Mutations in an antibody Fv designed against TerB

The target was the tellurite resistance protein TerB from Azohydromonas, possibly a single domain of the full protein. The site was mostly helical, with a loop at its centre, and mixed charged side chains with hydrophobic ones. All structures and effects on binding described here were computed from models of the complex, and none was measured.

Target sequence: MSTDRDTDTPEAMARLIALLIVADTKLDPRELAMLDELDAFGRIGIERTEFMRVASELCEELGERLQQRPWLTLSERALIEAELQTVRDPARRRLVARLGAAVITADGRVQDSERVLFDHLLLRWGLTRADVSQAVREDGAGRAS

Starting Fv, heavy (VH) and light (VL) chains: VH: QVQLLESGAVLARPGTSVKISCKASGFTLENYWMHWVKQRPGQGLEWIGGNFVYLELAMYDPKFQGRVTITADTSTSTVFMELSSLRSEDTAVYYCARQRHFSFDYWGQGTLVTVSS VL: DIQMTQSPSSLSASVGDRVTITCKASQDISGRLSWYQQKPEKAPKSLIYYADNLADGVPSRFSGSGSGTDYTLTISSLQPEDFATYYCLQIYSLLATFGGGTKVEIK

In silico complex, binder last:
Amino acid sequence: MSTDRDTDTPEAMARLIALLIVADTKLDPRELAMLDELDAFGRIGIERTEFMRVASELCEELGERLQQRPWLTLSERALIEAELQTVRDPARRRLVARLGAAVITADGRVQDSERVLFDHLLLRWGLTRADVSQAVREDGAGRAS
Amino acid sequence: QVQLLESGAVLARPGTSVKISCKASGFTLENYWMHWVKQRPGQGLEWIGGNFVYLELAMYDPKFQGRVTITADTSTSTVFMELSSLRSEDTAVYYCARQRHFSFDYWGQGTLVTVSS
Amino acid sequence: DIQMTQSPSSLSASVGDRVTITCKASQDISGRLSWYQQKPEKAPKSLIYYADNLADGVPSRFSGSGSGTDYTLTISSLQPEDFATYYCLQIYSLLATFGGGTKVEIK
């Protein structure tokens, strides 16, 4: 679990995005491909290999928590709340929300577990679905030019 | 079982607007991209636009931008397409479709819109 | 916009023939291409998704292949019920595009 001293780092952003990838307990290569297409690793300032290491560490941490509380789920809001406090900069929050949207919609739909987690993120950060939609359009317009 | 049921055929005059509907059953509409596709008599398929209902993110082909609006009502599980400033070339069958795996896996039966003076 | 060039626009073939239809995208679409069959006065039917995955209930004589910009639908042994028009669709970006269609007529 991150502390206040580790806020607004590339690792903090990577951990939040990784939580959305592993929310349904399956790593989907299409989610990673979406991140590559958006230059996600360059935008958050982390190498792809370091992102994978951060995601692997997160999976191990969640496994340890499940051993201590085997009824605990990845979508539990208390678990994500500590991680949400590690990214506080408004611009970084919008970037994480934008990249999170790419992850949860990689298949052309959103799963219920991903939606619950993402809704909680938006609520806690004071972001709206309209903010995310605007960011998606801005990425599309930039890539078209 | 997944089903998309479109509204009935429409006869409209040039310069007016039409709003047609697509009622979804068998899935949670909010979780999907929903699309509209145009087909003129004897012609190919033409994508009009889509709406990712959860994010209220609507995207349109530039040929329709400014004349088309795609919305959804999750309480009735219905997607709508409104097309304004109708022209004779808007005479076509309009299909709604659900997106899955970067493809349209379920389609409505089609709604014929006829624009005539 | 991503343009899709589908060829041929029409073809005639005999039952049992191998039929090949191609779609070329104006840029790399990373396999986000699907194929549809449409019979007269019917809604289109999904055949292939994500370039090479057979949709449920589609006969194994249908297959998809390709990557990058070039994609192919193959019918290994044409049957009488395969008379139809075939379309490709890309959904790589937020804007989707159909190919122009290929009408398959049985000789």
């Amino acid at each position: 679990m991150s502390t206040d001293r580790d806020t607004d780092t590339p690792e903090a952003m990577a951990r939040l995005i990784a939580l959305l990838i592993v929310a349904d307990t399956k790593l989907d290569p299409r989610e990673l491909a979406m991140l590559d297409e958006l230059d996600a690793f360059g935008r958050i300032g982390i190498e792809r290999t370091e992102f994978m290491r951060v995601a692997s560490e997160l999976c191990e941490e969640l496994g340890e928590r499940l051993q201590q509380r085997p009824w605990l789920t990845l979508s539990e809001r208390a678990l994500i709340e500590a991680e949400l406090q590690t990214v506080r900069d408004p611009a970084r929050r919008r970037l994480v929300a934008r990249l999170g949207a790419a992850v949860i919609t990689a298949d052309g739909r959103v799963q219920d577990s991903e939606r619950v987690l993402f809704d909680h993120l938006l609520l806690r950060w004071g972001l709206t679905r309209a903010d995310v939609s605007q960011a998606v359009r801005e990425d599309g317009a930039g890539r078209a030019s | 079982q997944v089903q998309l049921l479109e509204s009935g055929a429409v006869l409209a005059r040039p310069g007016t607007s039409v709003k047609i509907s697509c009622k979804a059953s068998g899935f949670t509409l909010e979780n999907y991209w929903m699309h509209w596709v145009k087909q003129r008599p004897g012609q190919g398929l033409e994508w009009i636009g889509g709406n990712f209902v959860y994010l209220e993110l609507a995207m349109y082909d530039p040929k329709f931008q400014g004349r088309v609006t795609i919305t959804a009502d999750t309480s009735t599980s219905t997607v709508f397409m409104e097309l304004s400033s109708l022209r004779s070339e808007d005479t076509a069958v309009y299909y709604c479709a659900r997106q899955r795996h970067f493809s349209f896996d379920y389609w409505g039966q089609g709604t014929l819109v006829t624009v005539s003076s | 916009d991503i343009q899709m060039t589908q060829s041929p626009s029409s073809l005639s073939a005999s039952v049992g023939d191998r039929v090949t239809i191609t779609c070329k995208a104006s840029q790399d679409i990373s396999g986000r291409l699907s194929w549809y069959q449409q019979k007269p006065e019917k809604a289109p039917k999904s055949l292939i998704y994500y370039a090479d995955n057979l949709a449920d209930g589609v006969p194994s004589r249908f297959s998809g292949s390709g990557s990058g910009t070039d994609y192919t639908l193959t019918i290994s042994s044409l049957q009488p019920e395969d008379f139809a028009t075939y379309y490709c669709l890309q959904i790589y970006s937020l804007l989707a595009t159909f190919g122009g269609g290929t009408k398959v007529e049985i000789k």

Residues are numbered sequentially along each chain, not by an antibody numbering scheme. Binder residues are marked heavy or light. The site comprised the target loop from A106 to V110, helical surfaces around R30 to E37, D112 to D119 and R129 to A144, and the neighbouring T105 and S145. Each trial was made on the reference, meaning the best design up to that point, which at first was the starting Fv.

Trial 1. The mutation was heavy Y to A at position 54, in CDR-H2. Next to the reference, the variant was predicted to bind the target far worse. Heavy Y54 had lain against target V110, R115, F118, D119 and R129, with a hydrogen bond to D119 and a backbone hydrogen bond to R129. The alanine variant could not be placed on the target with confidence. A methyl group offers neither the broad face of the ring nor its hydroxyl, so the loss suggested that this tyrosine anchored the interface. The reference was kept.

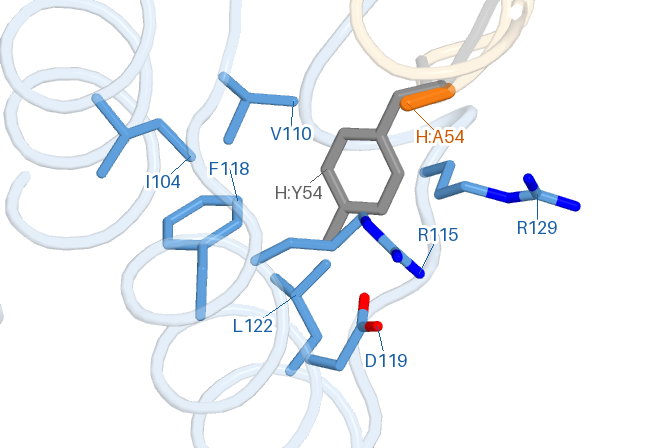
Heavy Y to A at position 54, laid onto the earlier design's pose near target V110, R115, F118, D119 and R129, with the old side chain in gray, the new one in orange and target residues in blue. Here and below, any dashes link polar atoms that lie close in one sampled model; only those that persist from model to model count as bonds in the text.

Trial 2. Heavy Y to N at position 54 was combined with heavy F to L at position 102, in CDR-H3. Introduced into the reference, the pair produced a loss in predicted binding. The model gave no reliable arrangement of the complex, so the new contacts were unknown. Asparagine can form hydrogen bonds, but it is probably too short to cover the tyrosine's patch and reach target D119. Heavy F102 had rested on target A106, and its replacement may also have contributed. Neither mutation was retained.

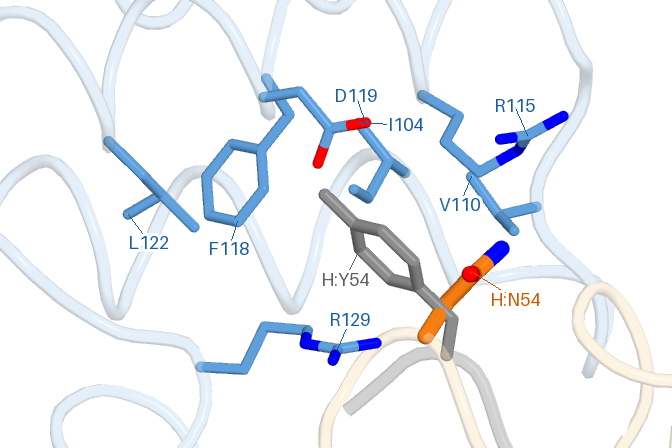
Heavy Y to N at position 54, laid onto the earlier design's pose among target V110, R115, F118, D119 and R129.

Trial 3. Two CDR-H3 mutations came together, heavy Q to I at position 99 and heavy R to W at position 100. Of the reference and the variant, neither was predicted to be the clearly better binder. Isoleucine sat against target G108 as the glutamine had. Tryptophan kept the packing on target R109 and removed a positive charge from beside it, but gave up the salt bridge from heavy R100 to target D107. Elsewhere, hydrogen bonds appeared from heavy Y32 to target R109, from the heavy E56 backbone to target R137 and from light Y92 to target E37, while light L94 left target V136. Gains and losses may have cancelled, and the reference stood.

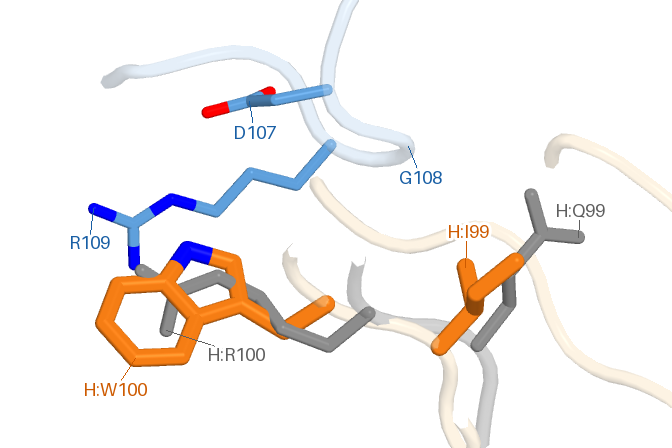
Heavy Q to I at position 99 and R to W at position 100, with target D107, G108 and R109.

Trial 4. With heavy E to D at position 56, in CDR-H2, the binder was predicted to grip the target better. The glutamate had only grazed target R129, S133 and R137, and the aspartate remained in marginal contact with S133 and R137. These contacts did not explain the gain. A shorter side chain with the same charge may have suited the shape of the loop, or cost less flexibility near a basic surface. The variant became the reference.

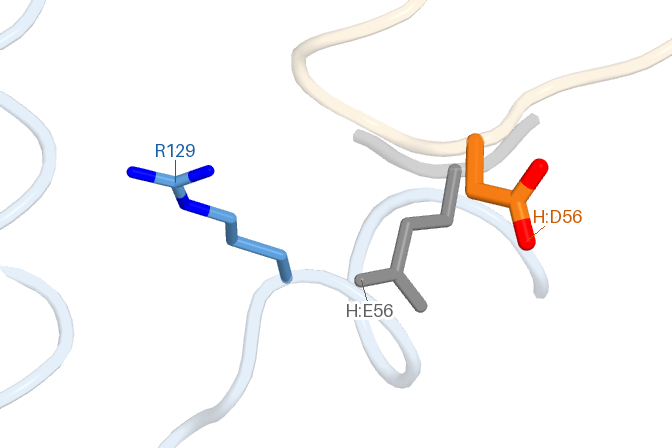
Heavy E to D at position 56, shown with target R129.

Trial 5. Heavy L to V at position 55, also in CDR-H2, sent predicted binding far down against the reference. The leucine had nestled against target R129 and V132, and its backbone had made a hydrogen bond to target S133. With valine, the position of the Fv on the target became uncertain. Valine is also hydrophobic, but it is shorter and branches next to the backbone, so it may have fallen short of the helix or strained the loop beside heavy Y54. Leucine was kept.

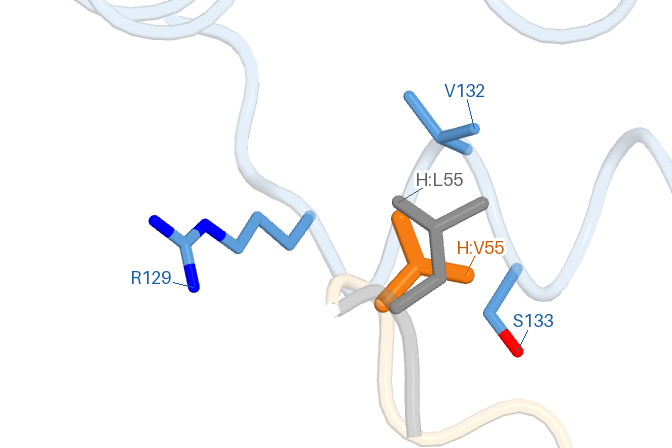
Heavy L to V at position 55, beside target R129, V132 and S133.

Trial 6. The variant with heavy Q to M at position 99 and heavy F to Y at position 102 was expected to bind the target about as well as the reference. Methionine lay on target G108, just as glutamine and isoleucine had, which suggested some tolerance at position 99. Tyrosine preserved the ring's contact with target A106 and D107 and added a hydrogen bond to the backbone of A106. That extra bond brought no net benefit in this pairing, and neither mutation was taken forward from this trial.

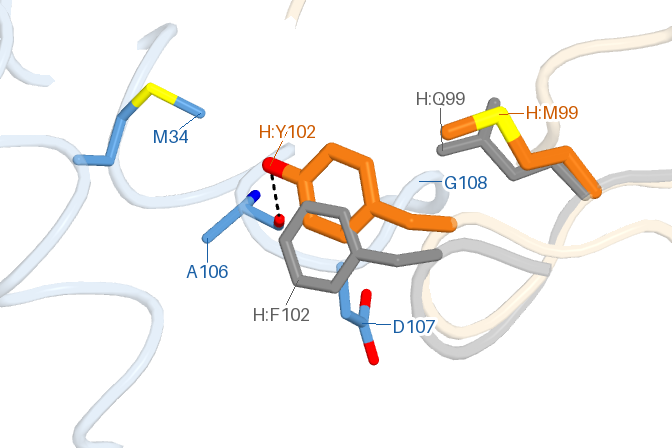
Heavy F to Y at position 102 and Q to M at position 99, with target M34, A106, D107 and G108.

Trial 7. The mutation was light R to K at position 32, in CDR-L1. Next to the reference, the variant was predicted to bind worse. Both residues formed a salt bridge with target E37, so the pairing of charges alone did not account for the difference. Arginine reaches further, and its flat guanidinium group can engage both oxygens of a carboxylate, which may have made it the better partner. Arginine stayed.

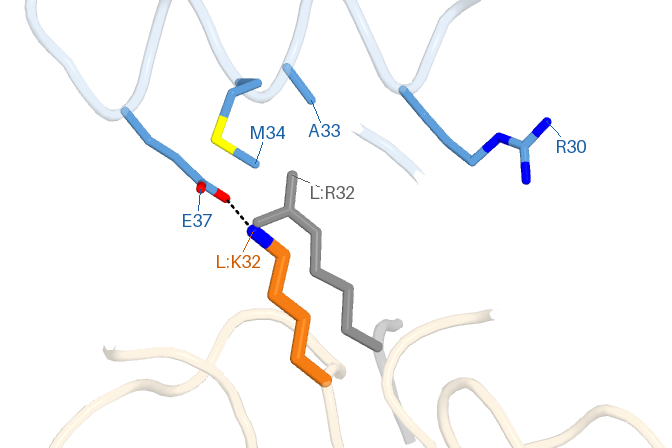
Light R to K at position 32, facing target R30, A33, M34 and E37.

Trial 8. Heavy E to D at position 30 and heavy N to F at position 31, both in CDR-H1, produced a large loss in predicted binding when introduced into the reference. Heavy E30 had formed salt bridges with target R115 and R129. Heavy N31 had packed against target V110, paired with it backbone to backbone, and hydrogen bonded to target D112 and R115. No dependable model of the variant complex emerged. Phenylalanine cannot make the asparagine's side-chain hydrogen bonds, and aspartate has less reach than glutamate, so either could have been responsible. Both were dropped.

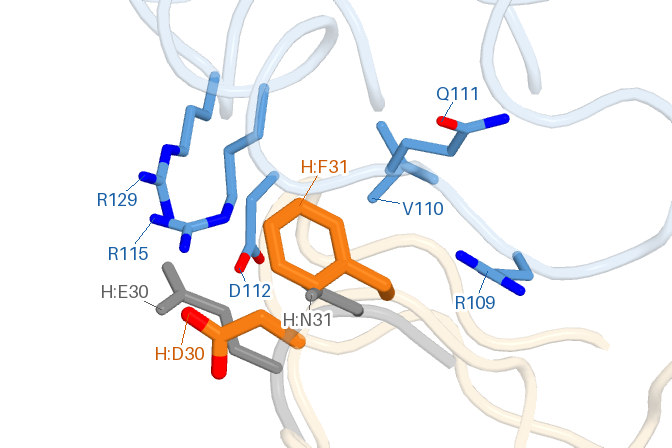
Heavy E to D at position 30 and N to F at position 31, laid onto the earlier design's pose near target V110, D112, R115 and R129.

Trial 9. Heavy W to I at position 33, in CDR-H1, was paired with light R to Y at position 32. Of the two designs, the reference was by far the better predicted binder. Heavy W33 had covered target G108 and shared a backbone hydrogen bond with it, while light R32 had held target E37. The variant had no well-defined docking position. A glycine lets a flat ring approach the backbone closely, a fit that isoleucine would probably not reproduce, and uncharged tyrosine cannot form a salt bridge. The two effects could not be separated, and the reference was unchanged.

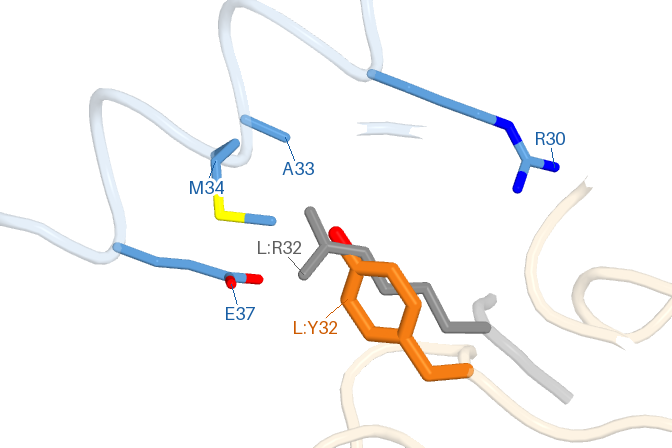
Light R to Y at position 32, with target R30, A33, M34 and E37.

Trial 10. With light R to V at position 32 and light Y to F at position 50, in CDR-L2, the binder was predicted to grip the target far worse. Valine made no lasting contact with the target, so the salt bridge to target E37 was gone. Phenylalanine still leaned on target R30 as the tyrosine had, and heavy F102 also came against R30. The lost bridge was the likelier cause, given that every variant without light R32 had fallen behind, although a role for the missing hydroxyl was not excluded. The pair was discarded.

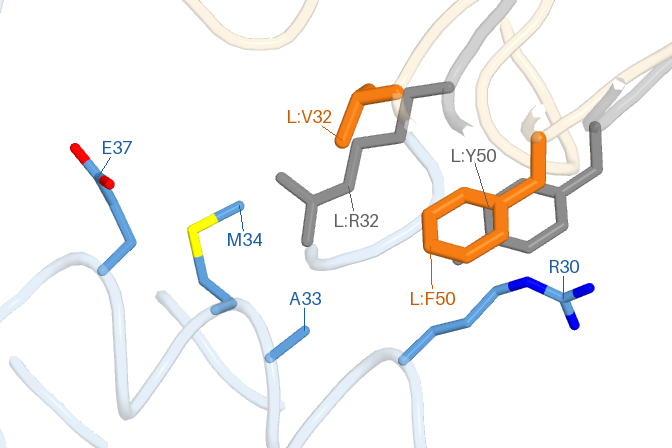
Light R to V at position 32 and Y to F at position 50, near target R30, A33, M34 and E37.

Trial 11. Heavy R to S at position 100, together with heavy F to Y at position 102, moved predicted binding up against the reference. In this reference, heavy R100 pressed on target R109, like charge against like, and no longer showed its salt bridge to target D107. Serine only brushed those residues. Tyrosine again kept the packing on target A106 and D107 and bonded to the A106 backbone, while heavy L55 lost touch with target R129. Relief of charge repulsion was a plausible contributor, but neither mutation was tested alone, and both tyrosine at 102 and an uncharged residue at 100 had appeared in earlier pairs without a gain. Both mutations entered the reference.

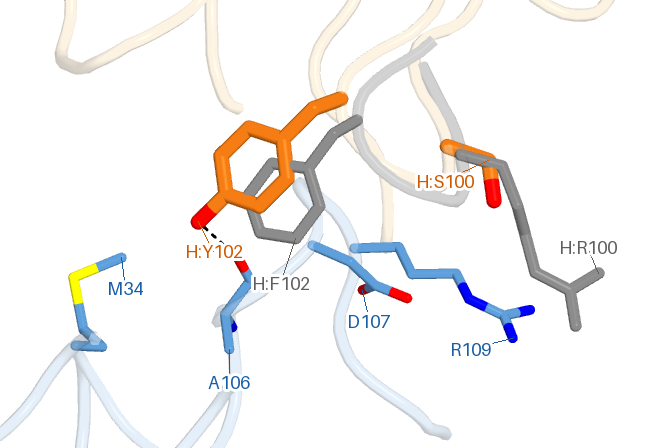
Heavy R to S at position 100 and F to Y at position 102, with target M34, A106, D107 and R109.

Trial 12. The variant with heavy Y to L at position 54 was expected to bind the target far worse than the reference. The tyrosine had still been lodged among target V110, R115, F118, D119 and R129, and without it the model did not settle on a trustworthy complex. Leucine supplies hydrophobic bulk but has no aromatic face to lay against arginines and no hydroxyl for D119. Taken with the alanine and asparagine variants, this suggested that the patch needed more than a greasy or a polar group by itself. Tyrosine was kept.

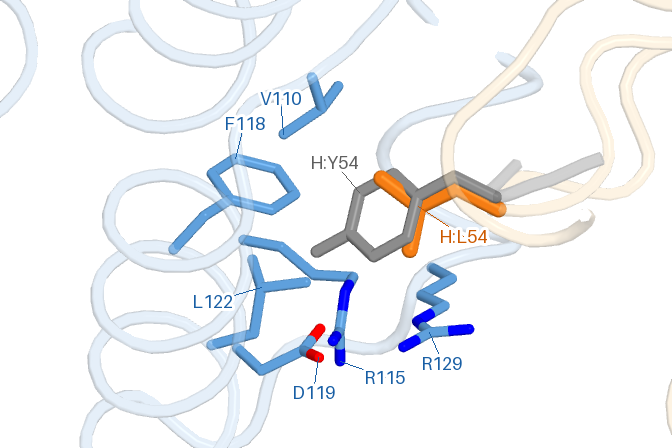
Heavy Y to L at position 54, among target V110, R115, F118, D119, L122 and R129.

Trial 13. The mutations were heavy T to R at position 28 and heavy N to Y at position 31, both in CDR-H1. Next to the reference, the variant was predicted to bind far worse. Heavy T28 had made no persistent contact, whereas heavy N31 had been hydrogen bonded to target V110, D112 and R115. The variant could not be docked convincingly. As in trial 8, a large ring may have been too bulky for this close polar fit, even with a hydroxyl. The new arginine could also have been unwelcome on a basic part of the target. Neither was carried forward.

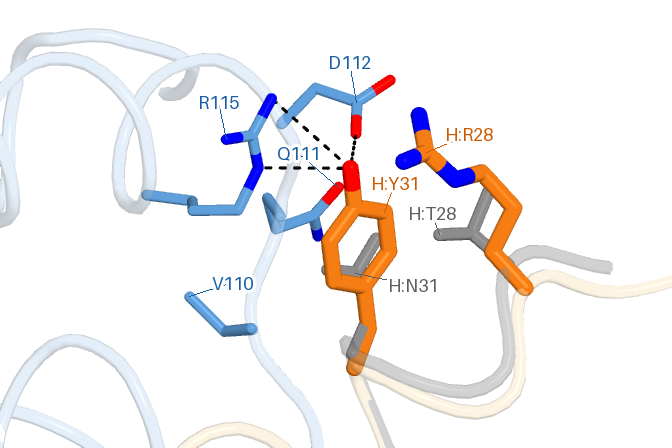
Heavy T to R at position 28 and N to Y at position 31, with target V110, Q111, D112 and R115.

Trial 14. Introduced into the reference, heavy S to N at position 100 and light Y to R at position 92, in CDR-L3, produced no net change in predicted binding. Asparagine, like serine, only skimmed target D107 and R109. Light Y92 had rested on target E37, but the arginine formed no salt bridge there and instead lay near the like charge of target R143. This apparently cost little, perhaps because solvent screened the charges at the rim of the site. The reference stood.

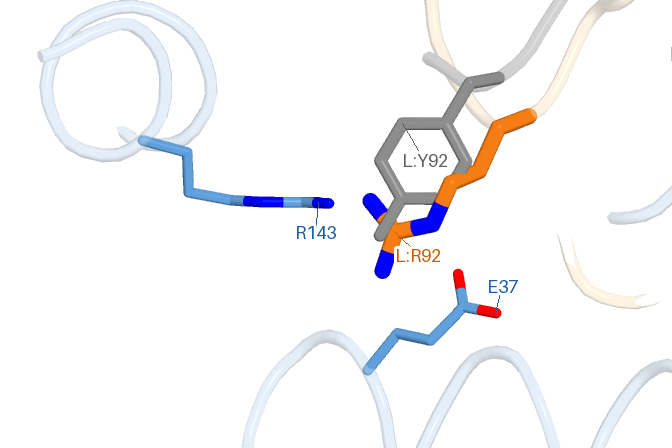
Light Y to R at position 92, with target E37 and R143.

Trial 15. Heavy N to S at position 31 was combined with heavy Y to G at position 54. Of the reference and this variant, the reference was predicted to be much the better binder. The original residues had both met target V110 and R115, with heavy N31 also bonding to target D112 and heavy Y54 to target D119. No confident placement was found for the variant. Removing the tyrosine side chain was probably enough, judging from trial 1, so the trial said little about serine at position 31. Both original residues stayed.

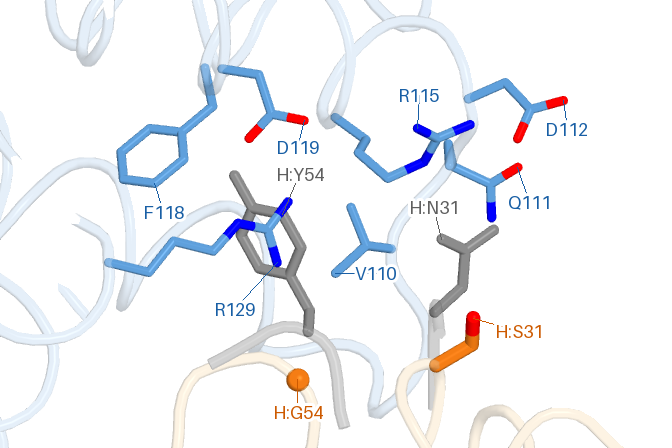
Heavy N to S at position 31 and Y to G at position 54, near target V110, D112, R115, F118, D119 and R129.

Trial 16. With heavy A to V at position 58, in CDR-H2, the binder was predicted to grip the target better. The residue made the same backbone hydrogen bond to target R137 before and after, and the differences lay elsewhere. Heavy L57 gained packing on target S133, heavy M59 on target R137 and heavy Y102 on target R30. Heavy E30 lost its salt bridge to target R129, heavy F52 its contact with target R109 and heavy Y54 its contact with target F118. Valine favors an extended backbone and may have steadied this stretch, seating it more closely on the target helix. The variant became the reference.

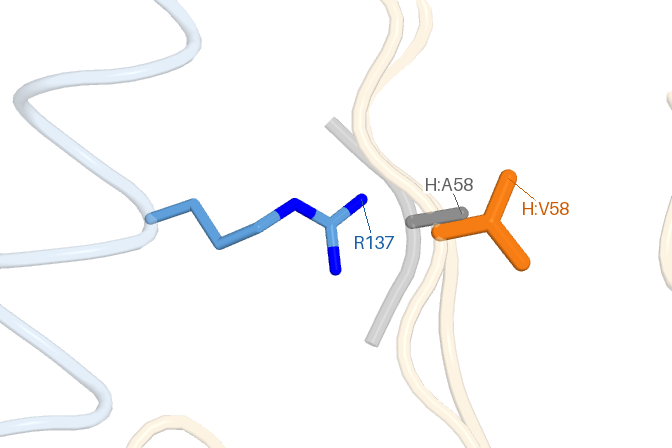
Heavy A to V at position 58, beside target R137.

Trial 17. Heavy H to S at position 101, in CDR-H3, left predicted binding level with the reference. Both residues met target D107 through a hydrogen bond between the two backbones. Such a bond does not directly involve the side chain, which probably explained why the histidine ring could go at little cost. The reference kept its histidine.

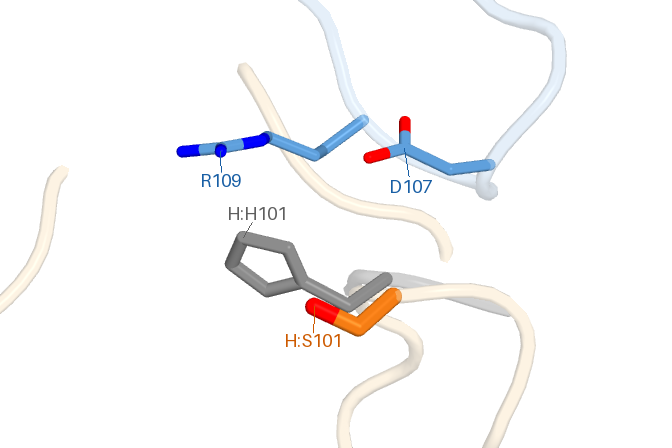
Heavy H to S at position 101, with target D107 and R109.

The best design overall was the one from trial 16, which was predicted to bind far better than the starting Fv and had a confidently modelled interface. It carried four heavy mutations: E to D at position 56, A to V at position 58, R to S at position 100 and F to Y at position 102. The light chain was unchanged.

Final sequence: VH: QVQLLESGAVLARPGTSVKISCKASGFTLENYWMHWVKQRPGQGLEWIGGNFVYLDLVMYDPKFQGRVTITADTSTSTVFMELSSLRSEDTAVYYCARQSHYSFDYWGQGTLVTVSS VL: DIQMTQSPSSLSASVGDRVTITCKASQDISGRLSWYQQKPEKAPKSLIYYADNLADGVPSRFSGSGSGTDYTLTISSLQPEDFATYYCLQIYSLLATFGGGTKVEIK

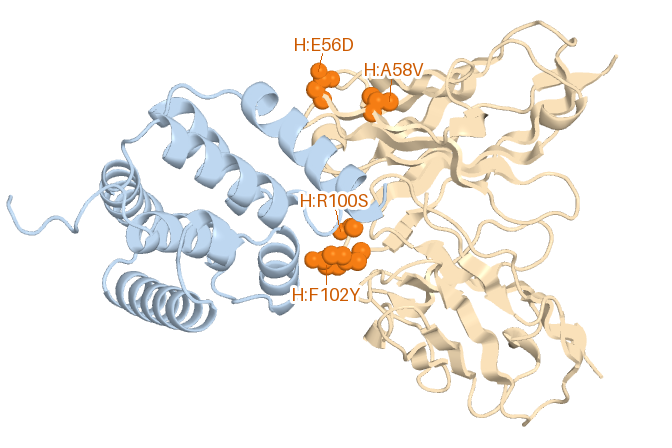
The whole final complex, with the target in pale blue, the binder in pale orange and the side chains that differ from the start as orange spheres.

The predictions favored a binder that kept tyrosine at heavy 54, packed among target V110, R115 and R129 and hydrogen bonded to D119. They also favored leucine over valine at heavy 55, and arginine at light 32 opposite target E37, where even lysine fell short. Heavy N31 and W33 held the target loop at V110 and G108, and appeared to need a compact polar side chain and a broad ring respectively, although both were only ever changed alongside another residue.

The predicted gains came from the positions around these anchors: aspartate at heavy 56, valine at heavy 58, and a small uncharged residue at heavy 100 together with tyrosine at heavy 102. Heavy 99, heavy 101 and light 92 seemed tolerant of the substitutions tried. The predictions argued against small or aliphatic replacements for heavy Y54 and against giving up the light R32 salt bridge. More tentatively, they disfavored bulky rings at heavy 31 and a positive charge beside target R109.